# Designing a minibinder against a proteasome subunit

Target, proteasome endopeptidase complex from Opisthokonta: MNGIQVDINHLKKGEVSLGTSIMAVTFDGGVILGADSRTTTGAYIANRVTDKLTRIDDKIWCCRSGSAADTQAVADIVQYHLELYTSQYGTPSIETAAAVFKTLTYENKDALSAGIIVAGYDDKKKKGEVYSIPLGGSVHKQKYAIAGSGSAFIYGYCDKNYRENMNKEETVEFVKHSLSQAIKWDGSSGGVIRLVILTESGVERLIFYPDEYENL

Starting binder, 65 residues: VTLAELQRAFREYLRIAREYPAAGERLDAAPDDDPDGELRREYADLERRYRAAGREYLRLFLERQ

Folding the sequences together gives this model.
């Protein structure tokens, strides 16, 4: 058993765990979601290139941690719900999306292993927003959020180095460096670093390979 | 719609959700080993049931609101 919690099983044998290191960070003009790409079954790596950043609506995305299947199932329901919402009321707020996630995860918390960060760009407010929804289904609006097993290694770095009103480029470097450190110290995290950047102009995706981040 | 009925629908949805990705991985990993389309049909059937269970859960969720 090569996991750090050898005497505790959080998922059933054979279940795929997202792991993992995830974060979302507001900045001047938008929000960036970031994740590693490793999934595991017990101590074994199941996938090195998993995409843990999931679209809920055009400019509302989530970071998934916990069970791969559980979090995808929750995200799919929320996505469908917001499609119906949009057809009747127009684009949902990020707060509305977070509330739907919260209700779903709270009402079913005994059946789920799901930690979710919801992040989006609100075209009316012209700002990014981040909501964290940890296991148990509480909701916390934050300037930035970190989650997953790898987050344990980067609380200090993030607290020291996060600044309000960073520009896009500074925020990319902050997220890349934070996740690089989480991957370095957390055996359940690894692979590529994926970013999703949400701004007024749209959605941008970035990928960083180990050769690009292991020097940081 | 009672909370118990809603939770039962979610648990059924989740049961299928836990089977569905594995079927996709089997199909992706062995396309040449599926000469008569059995893996493709299994995946399509699970996907259909997954989507149907999700829609049913959401219908009950919205009705309860």
């Amino acid at each position: 058993m090569n996991g750090i919690q050898v005497d505790i099983n959080h998922l059933k044998k054979g279940e795929v765990s997202l792991g993992t290191s995830i974060m979302a960070v507001t900045f001047d003009g938008g929000v960036i979601l970031g994740a590693d790409s490793r999934t595991t079954t017990g101590a074994y790596i199941a996938n090195r290139v998993t995409d843990k950043l999931t679209r809920i609506d055009d400019k509302i995305w989530c970071c998934r941690s916990g069970s791969a299947a559980d979090t995808q199932a929750v995200a799919d329901i929320v996505q469908y719900h917001l499609e119906l919402y949009t057809s009747q009321y127009g684009t949902p707020s990020i707060e509305t999306a977070a509330a739907v996630f919260k209700t779903l995860t709270y009402e079913n918390k005994d059946a789920l292993s799901a930690g979710i960060i919801v992040a989006g760009y609100d075209d009316k407010k012209k700002k990014g927003e981040v909501y964290s929804i940890p296991l148990g289904g509480s909701v916390h609006k934050q300037k930035y959020a970190i989650a997953g097993s790898g987050s344990a290694f980067i609380y200090g770095y993030c607290d020291k180095n996060y600044r309000e009103n960073m520009n896009k480029e500074e925020t990319v470097e902050f997220v890349k460096h934070s996740l690089s450190q989480a991957i370095k110290w957390d055996g359940s995290s690894g692979g590529v670093i994926r970013l999703v950047i949400l701004t007024e102009s749209g959605v941008e995706r970035l990928i960083f390979y180990p050769d690009e981040y292991e020097n940081l | 719609v009672t909370l118990a009925e809603l939770q039962r629908a979610f648990r059924e949805y989740l049961r299928i959700a836990r089977e569905y990705p594995a079927a996709g991985e089997r199909l992706d990993a062995a396309p040449d080993d599926d000469p008569d389309g059995e893996l493709r049909r299994e995946y399509a059937d699970l996907e259909r049931r997954y989507r149907a269970a999700g829609r049913e859960y959401l219908r009950l969720f919205l009705e309860r609101q």

Nothing here is measured experimentally: the structures and the effects on binding are all computational predictions.

1. Q: What happens when the binder takes Y13I and L14A in its first helix, together with R51K in its second? A: Predicted binding is far weaker, and the starting design stays. In that design, Y13 lies against the target's A73 and I77 and hydrogen bonds to the backbone of A73. L14 nestles against the target's D70, A111 and L112, while R51 forms a salt bridge with its D76. The mutant cannot be placed reliably on the target, so its contacts are unknown. Isoleucine lacks tyrosine's hydroxyl, alanine fills much less space than leucine, and lysine keeps the charge with a different reach. Any of these could contribute.

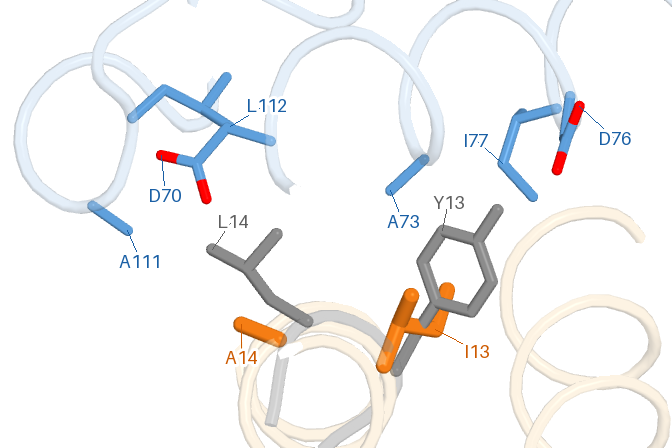
Y13I and L14A laid onto the earlier design's pose, with old side chains in gray, new ones in orange and target residues, including D70, A73, I77 and L112, in blue. Dashes in these pictures mark polar contacts in a single prediction; the description keeps to bonds found in a majority of the models.

2. Q: How does the binder fare with F10G, L14N and F61Q? A: It is a much poorer predicted binder, with no dependable position on the target. In the starting design, F10 on the first helix rests against the target's L104, N108 and L112, and F61 on the second meets the target's H81 and T103. The mutations remove one ring outright and replace the other ring and L14 with polar amides. Losing so much nonpolar surface is a plausible cause, though no one position can be singled out.

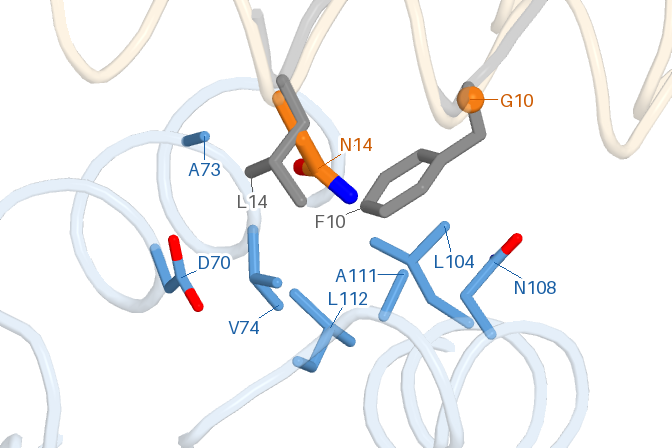
L14N and F10G laid onto the earlier design's pose, near target residues D70, L104, N108, A111 and L112.

3. Q: What do Q7R, R18H and L62D do together? A: The modelled interface deteriorates. The binder's Q7 hydrogen bonds to the backbone of the target's E107, whereas R7 only grazes that residue. R18 forms a salt bridge with the target's D70 and a hydrogen bond to the backbone of A111. The shorter, usually neutral H18 gives these up for a hydrogen bond to D70 and contact with the target's E15 and A69. On the second helix, D62 hardly reaches the target's H81, which L62 leans against, and the binder's F61 loses H81 too. The cost may be spread across all these sites, and the mutations are dropped.

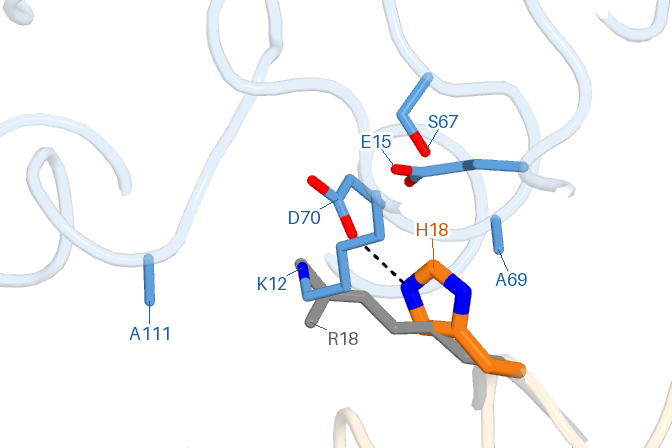
R18H with target residues including E15, A69, D70 and A111.

4. Q: What is the effect of F10M on its own? A: Predicted binding becomes far weaker. The phenylalanine's fit against the target's L104, N108 and L112 gives way to a complex whose arrangement is uncertain. Methionine is also hydrophobic, but it is a flexible chain where phenylalanine is a broad, rigid ring. Since nothing else changes, this suggests that the site needs a particular shape as well as a greasy side chain.

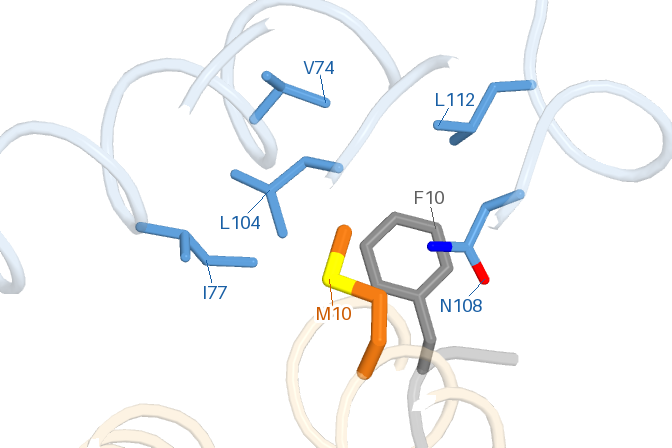
F10M with target residues V74, I77, L104, N108 and L112.

5. Q: What about Y50G, in the binder's second helix? A: This mutant is a poorer predicted binder. Y50 lies against the target's D76 and hydrogen bonds to it, a natural pairing of a hydroxyl with a carboxylate. G50 has no side chain and makes no lasting contact with the target. The lost interaction probably explains the result, although glycine's tendency to loosen helices may add to it. The tyrosine stays.

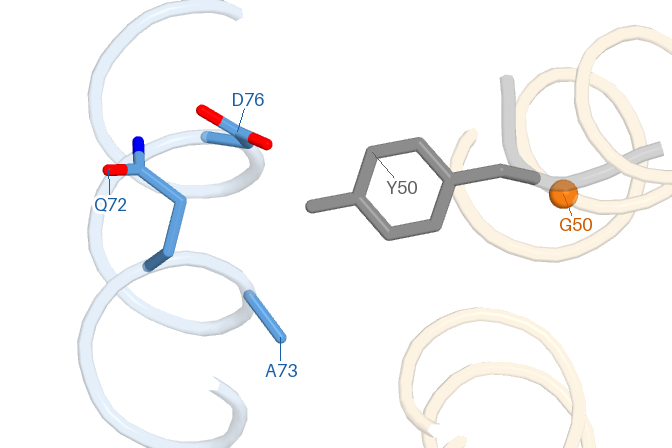
Y50G with target residues Q72, A73 and D76.

6. Q: How does the combination of F10W, R55Q and L62V compare with the starting design? A: Predicted binding is weaker. The binder's larger W10 ring keeps the target's N108 and L112 but trades L104 for V74, while the binder's F61 picks up L104. On the second helix, the shorter Q55 and V62 only skim the target's Y80 and H81, where R55 and L62 sit snugly. The decline is milder than with F10M, hinting that an aromatic ring suits position 10. Tryptophan's own effect cannot be separated from the other mutations, and none is kept.

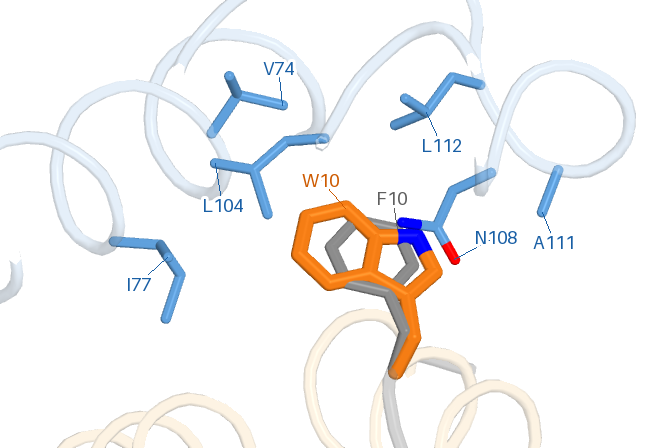
F10W with target residues including V74, L104, N108 and L112.

7. Q: What does Y20E do in the binder's first helix? A: The modelled interface improves, and this mutant becomes the best design so far. Neither the tyrosine nor the glutamate has a persistent contact with the target, so the contacts do not explain the gain. Glutamate is comfortable in helices and in water, and it might help the binder hold its shape, but that is conjecture.

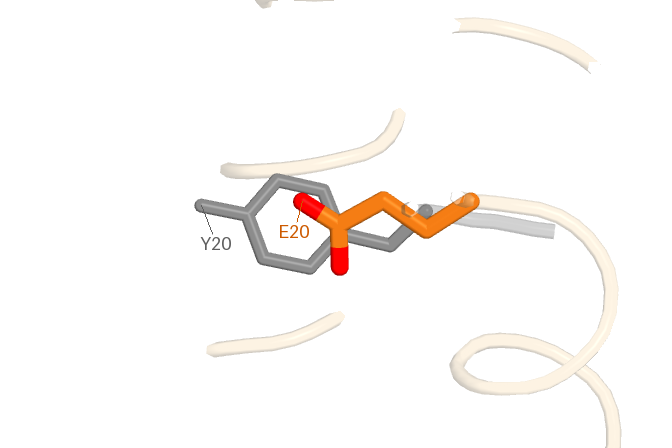
Y20E, with no target residue close enough to be drawn.

8. Q: With E20 carried forward, what comes of L14I? A: The result is a poorer predicted binder than the best design so far. The binder's L14 touches the target's D70, A111 and L112, while I14 keeps D70 and L112 but loses A111. The two side chains have the same atoms, but isoleucine branches closer to the backbone. Leucine's forked tip seems to fill this spot better, and it is retained.

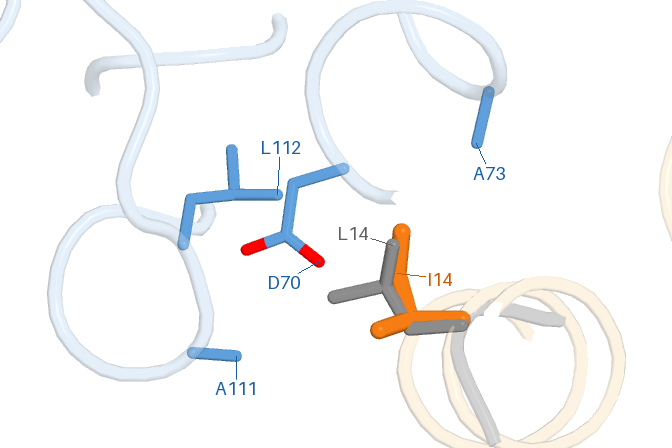
L14I with target residues D70, A73, A111 and L112.

9. Q: How does the binder respond to E19R in the first helix, P31R in the loop and E56Y in the second helix? A: Predicted binding is stronger, and all three mutations join E20 in the best design so far. None of these positions engages the target consistently, before or after, so the contacts offer no explanation. The mutations shift the binder's charge in the positive direction and remove a loop proline. Either could act indirectly, but no individual mutation can take the credit.

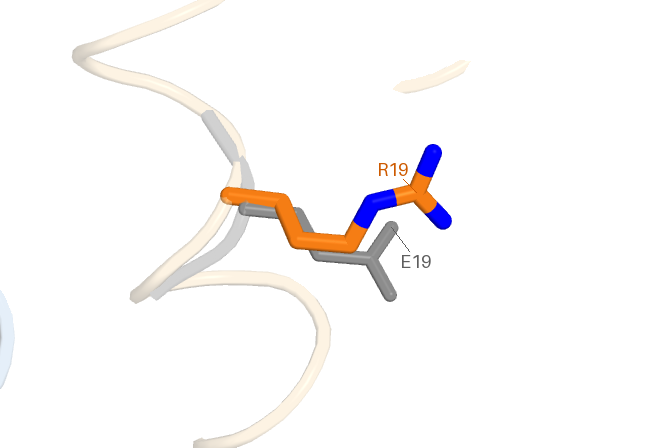
E19R, with no target residue near enough to appear.

10. Q: What follows from Q7L, F10M and L14R, all in the first helix? A: The modelled interface deteriorates sharply, and the mutations are discarded. The prediction no longer settles on a trustworthy placement. Leucine cannot make the side-chain hydrogen bond that the binder's Q7 offers to the backbone of the target's E107. Arginine at 14 might in principle pair with the target's D70, but it also brings a charge to the site beside A111 and L112. F10M alone is very damaging in the starting design and may be enough here, so this says little about the other two.

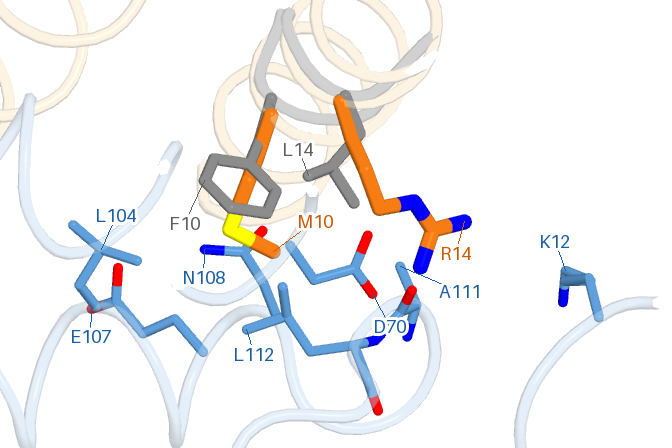
L14R and F10M laid onto the earlier design's pose, near target residues D70, L104, N108, A111 and L112.

11. Q: What is the effect of P21H in the binder's first helix? A: This mutant is a better predicted binder and takes over as the best design so far. P21 has no regular contact with the target, whereas H21 settles against the target's V16, A68 and A69. The histidine ring probably helps by extending the interface over this small nonpolar patch, and removing a helical proline may also ease the backbone. The gain comes even though the binder's R18 loses a salt bridge that it makes with the target's E15 in the preceding design.

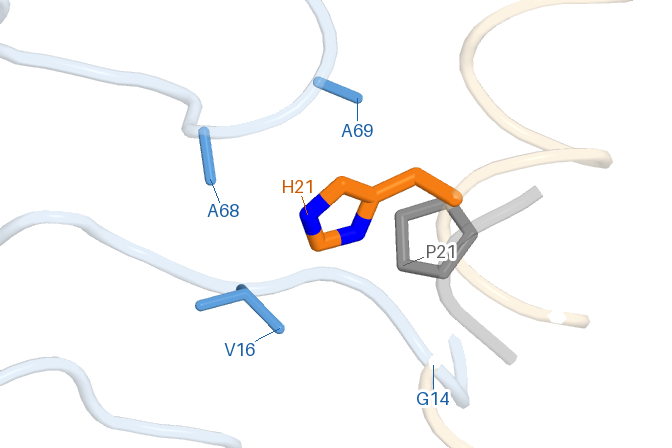
P21H with target residues G14, V16, A68 and A69.

12. Q: Where do L14E, L58F and F61Y take the design? A: Predicted binding is much weaker, and the best design so far is unchanged. In that design, the binder's L58 sits against the target's Y80 and H81, and F61 against H81, T103 and L104. The mutant's placement is too uncertain to read contacts from. E14 would put a negative charge beside the target's acidic D70 and nonpolar L112, a likely mismatch. The bulkier residues at 58 and 61 could also crowd the area around the target's H81.

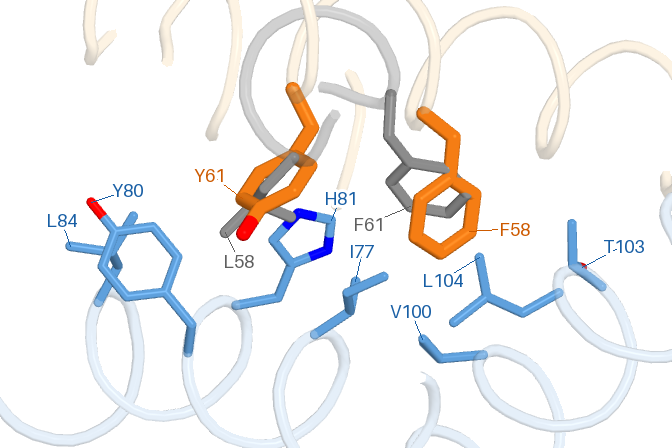
F61Y and L58F with target residues including Y80, H81, T103 and L104.

13. Q: What happens with F10I, A22D and E25I? A: The mutant is a far poorer predicted binder and is set aside. In the best design so far, the binder's F10 contacts the target's N108 and L112, but I10 reaches only N108. The binder's Q7 also loses its hydrogen bond to the target's E107 backbone, although Y57 gains one to N108. Position 22 remains clear of the target, and I25 newly brushes the target's V16. Losing the ring at 10 is the likeliest cause, in line with F10M, but this mutant does not isolate it.

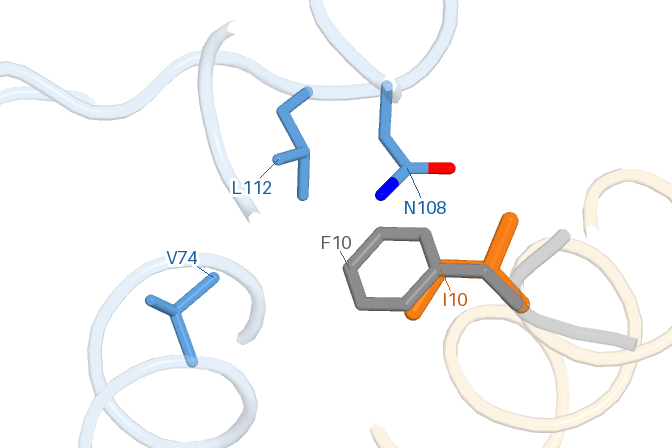
F10I with target residues V74, N108 and L112.

14. Q: What does F61Y do by itself? A: Predicted binding is essentially unchanged, and the best design so far keeps F61. The binder's Y61 still lies against the target's H81 and T103, though it no longer meets L104. The added hydroxyl appears to be tolerated without bringing a benefit. This suggests that the large loss in mutant 12 comes from L14E, L58F or the way the mutations combine.

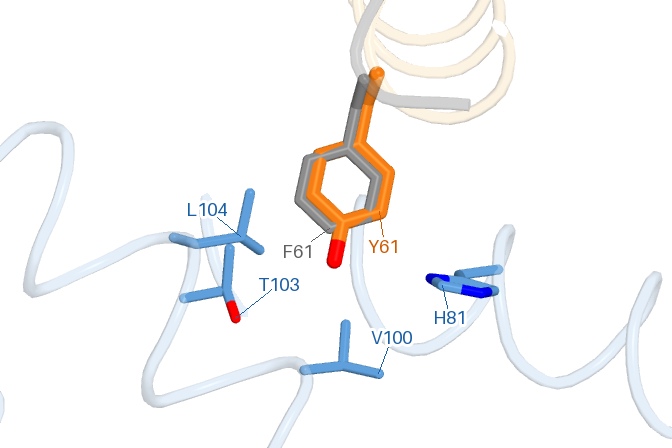
F61Y with target residues H81, V100, T103 and L104.

15. Q: How does Y13L fare in the binder's first helix? A: The modelled interface deteriorates, so the tyrosine remains. L13 still touches the target's I77, but it loses both the packing against A73 and the hydrogen bond to that residue's backbone. Tyrosine seems to do two jobs here, covering nonpolar surface with its ring and reaching the backbone with its hydroxyl. Leucine can do only part of the first.

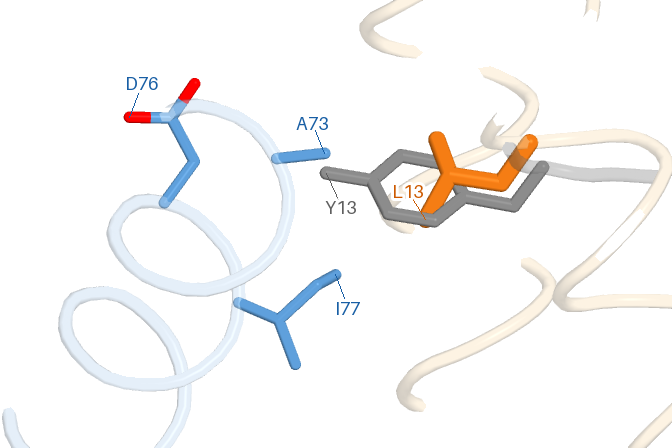
Y13L with target residues A73, D76 and I77.

The best design overall is mutant 11, which carries E19R, Y20E, P21H, P31R and E56Y. It is a far better predicted binder than the starting design, and its interface is modelled with confidence.

Final binder: VTLAELQRAFREYLRIARREHAAGERLDAARDDDPDGELRREYADLERRYRAAGRYYLRLFLERQ

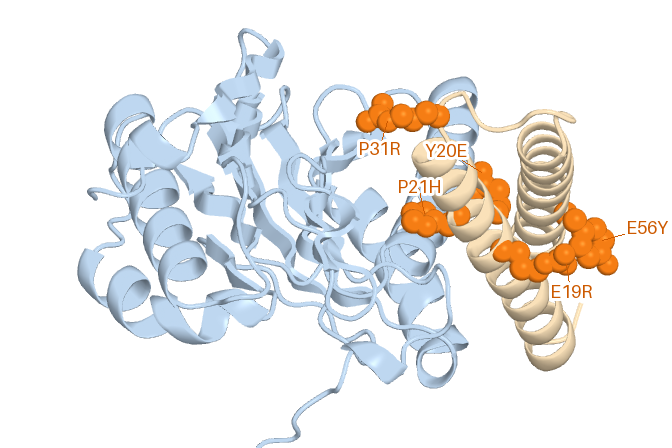
The whole final complex, with the target in pale blue, the binder in pale orange and side chains that differ from the start as orange spheres.

So what does this target want from a binder? On the first helix, the predictions favor phenylalanine at 10 against the target's N108 and L112, tyrosine at 13 over A73 and I77, and leucine at 14 beside D70, A111 and L112. Histidine at 21 extends this surface to the target's V16, A68 and A69. The favored designs also keep Q7, which hydrogen bonds to the target's E107 backbone, and R18, which pairs with D70, though neither is tested alone.

On the second helix, the predictions favor tyrosine at 50 to hydrogen bond with the target's D76. The binder's Y57, L58 and F61 cover the target's I77, Y80, H81, T103 and L104, and either phenylalanine or tyrosine serves at 61.

The predictions argue against giving up the rings at 10, 13 or 50, or reshaping L14, where even isoleucine falls short. Small, polar or charged residues at 14 appear only in much poorer predicted binders, always alongside other mutations. The modelled gains all come from leaving the core contacts in place and changing positions that start out clear of the target.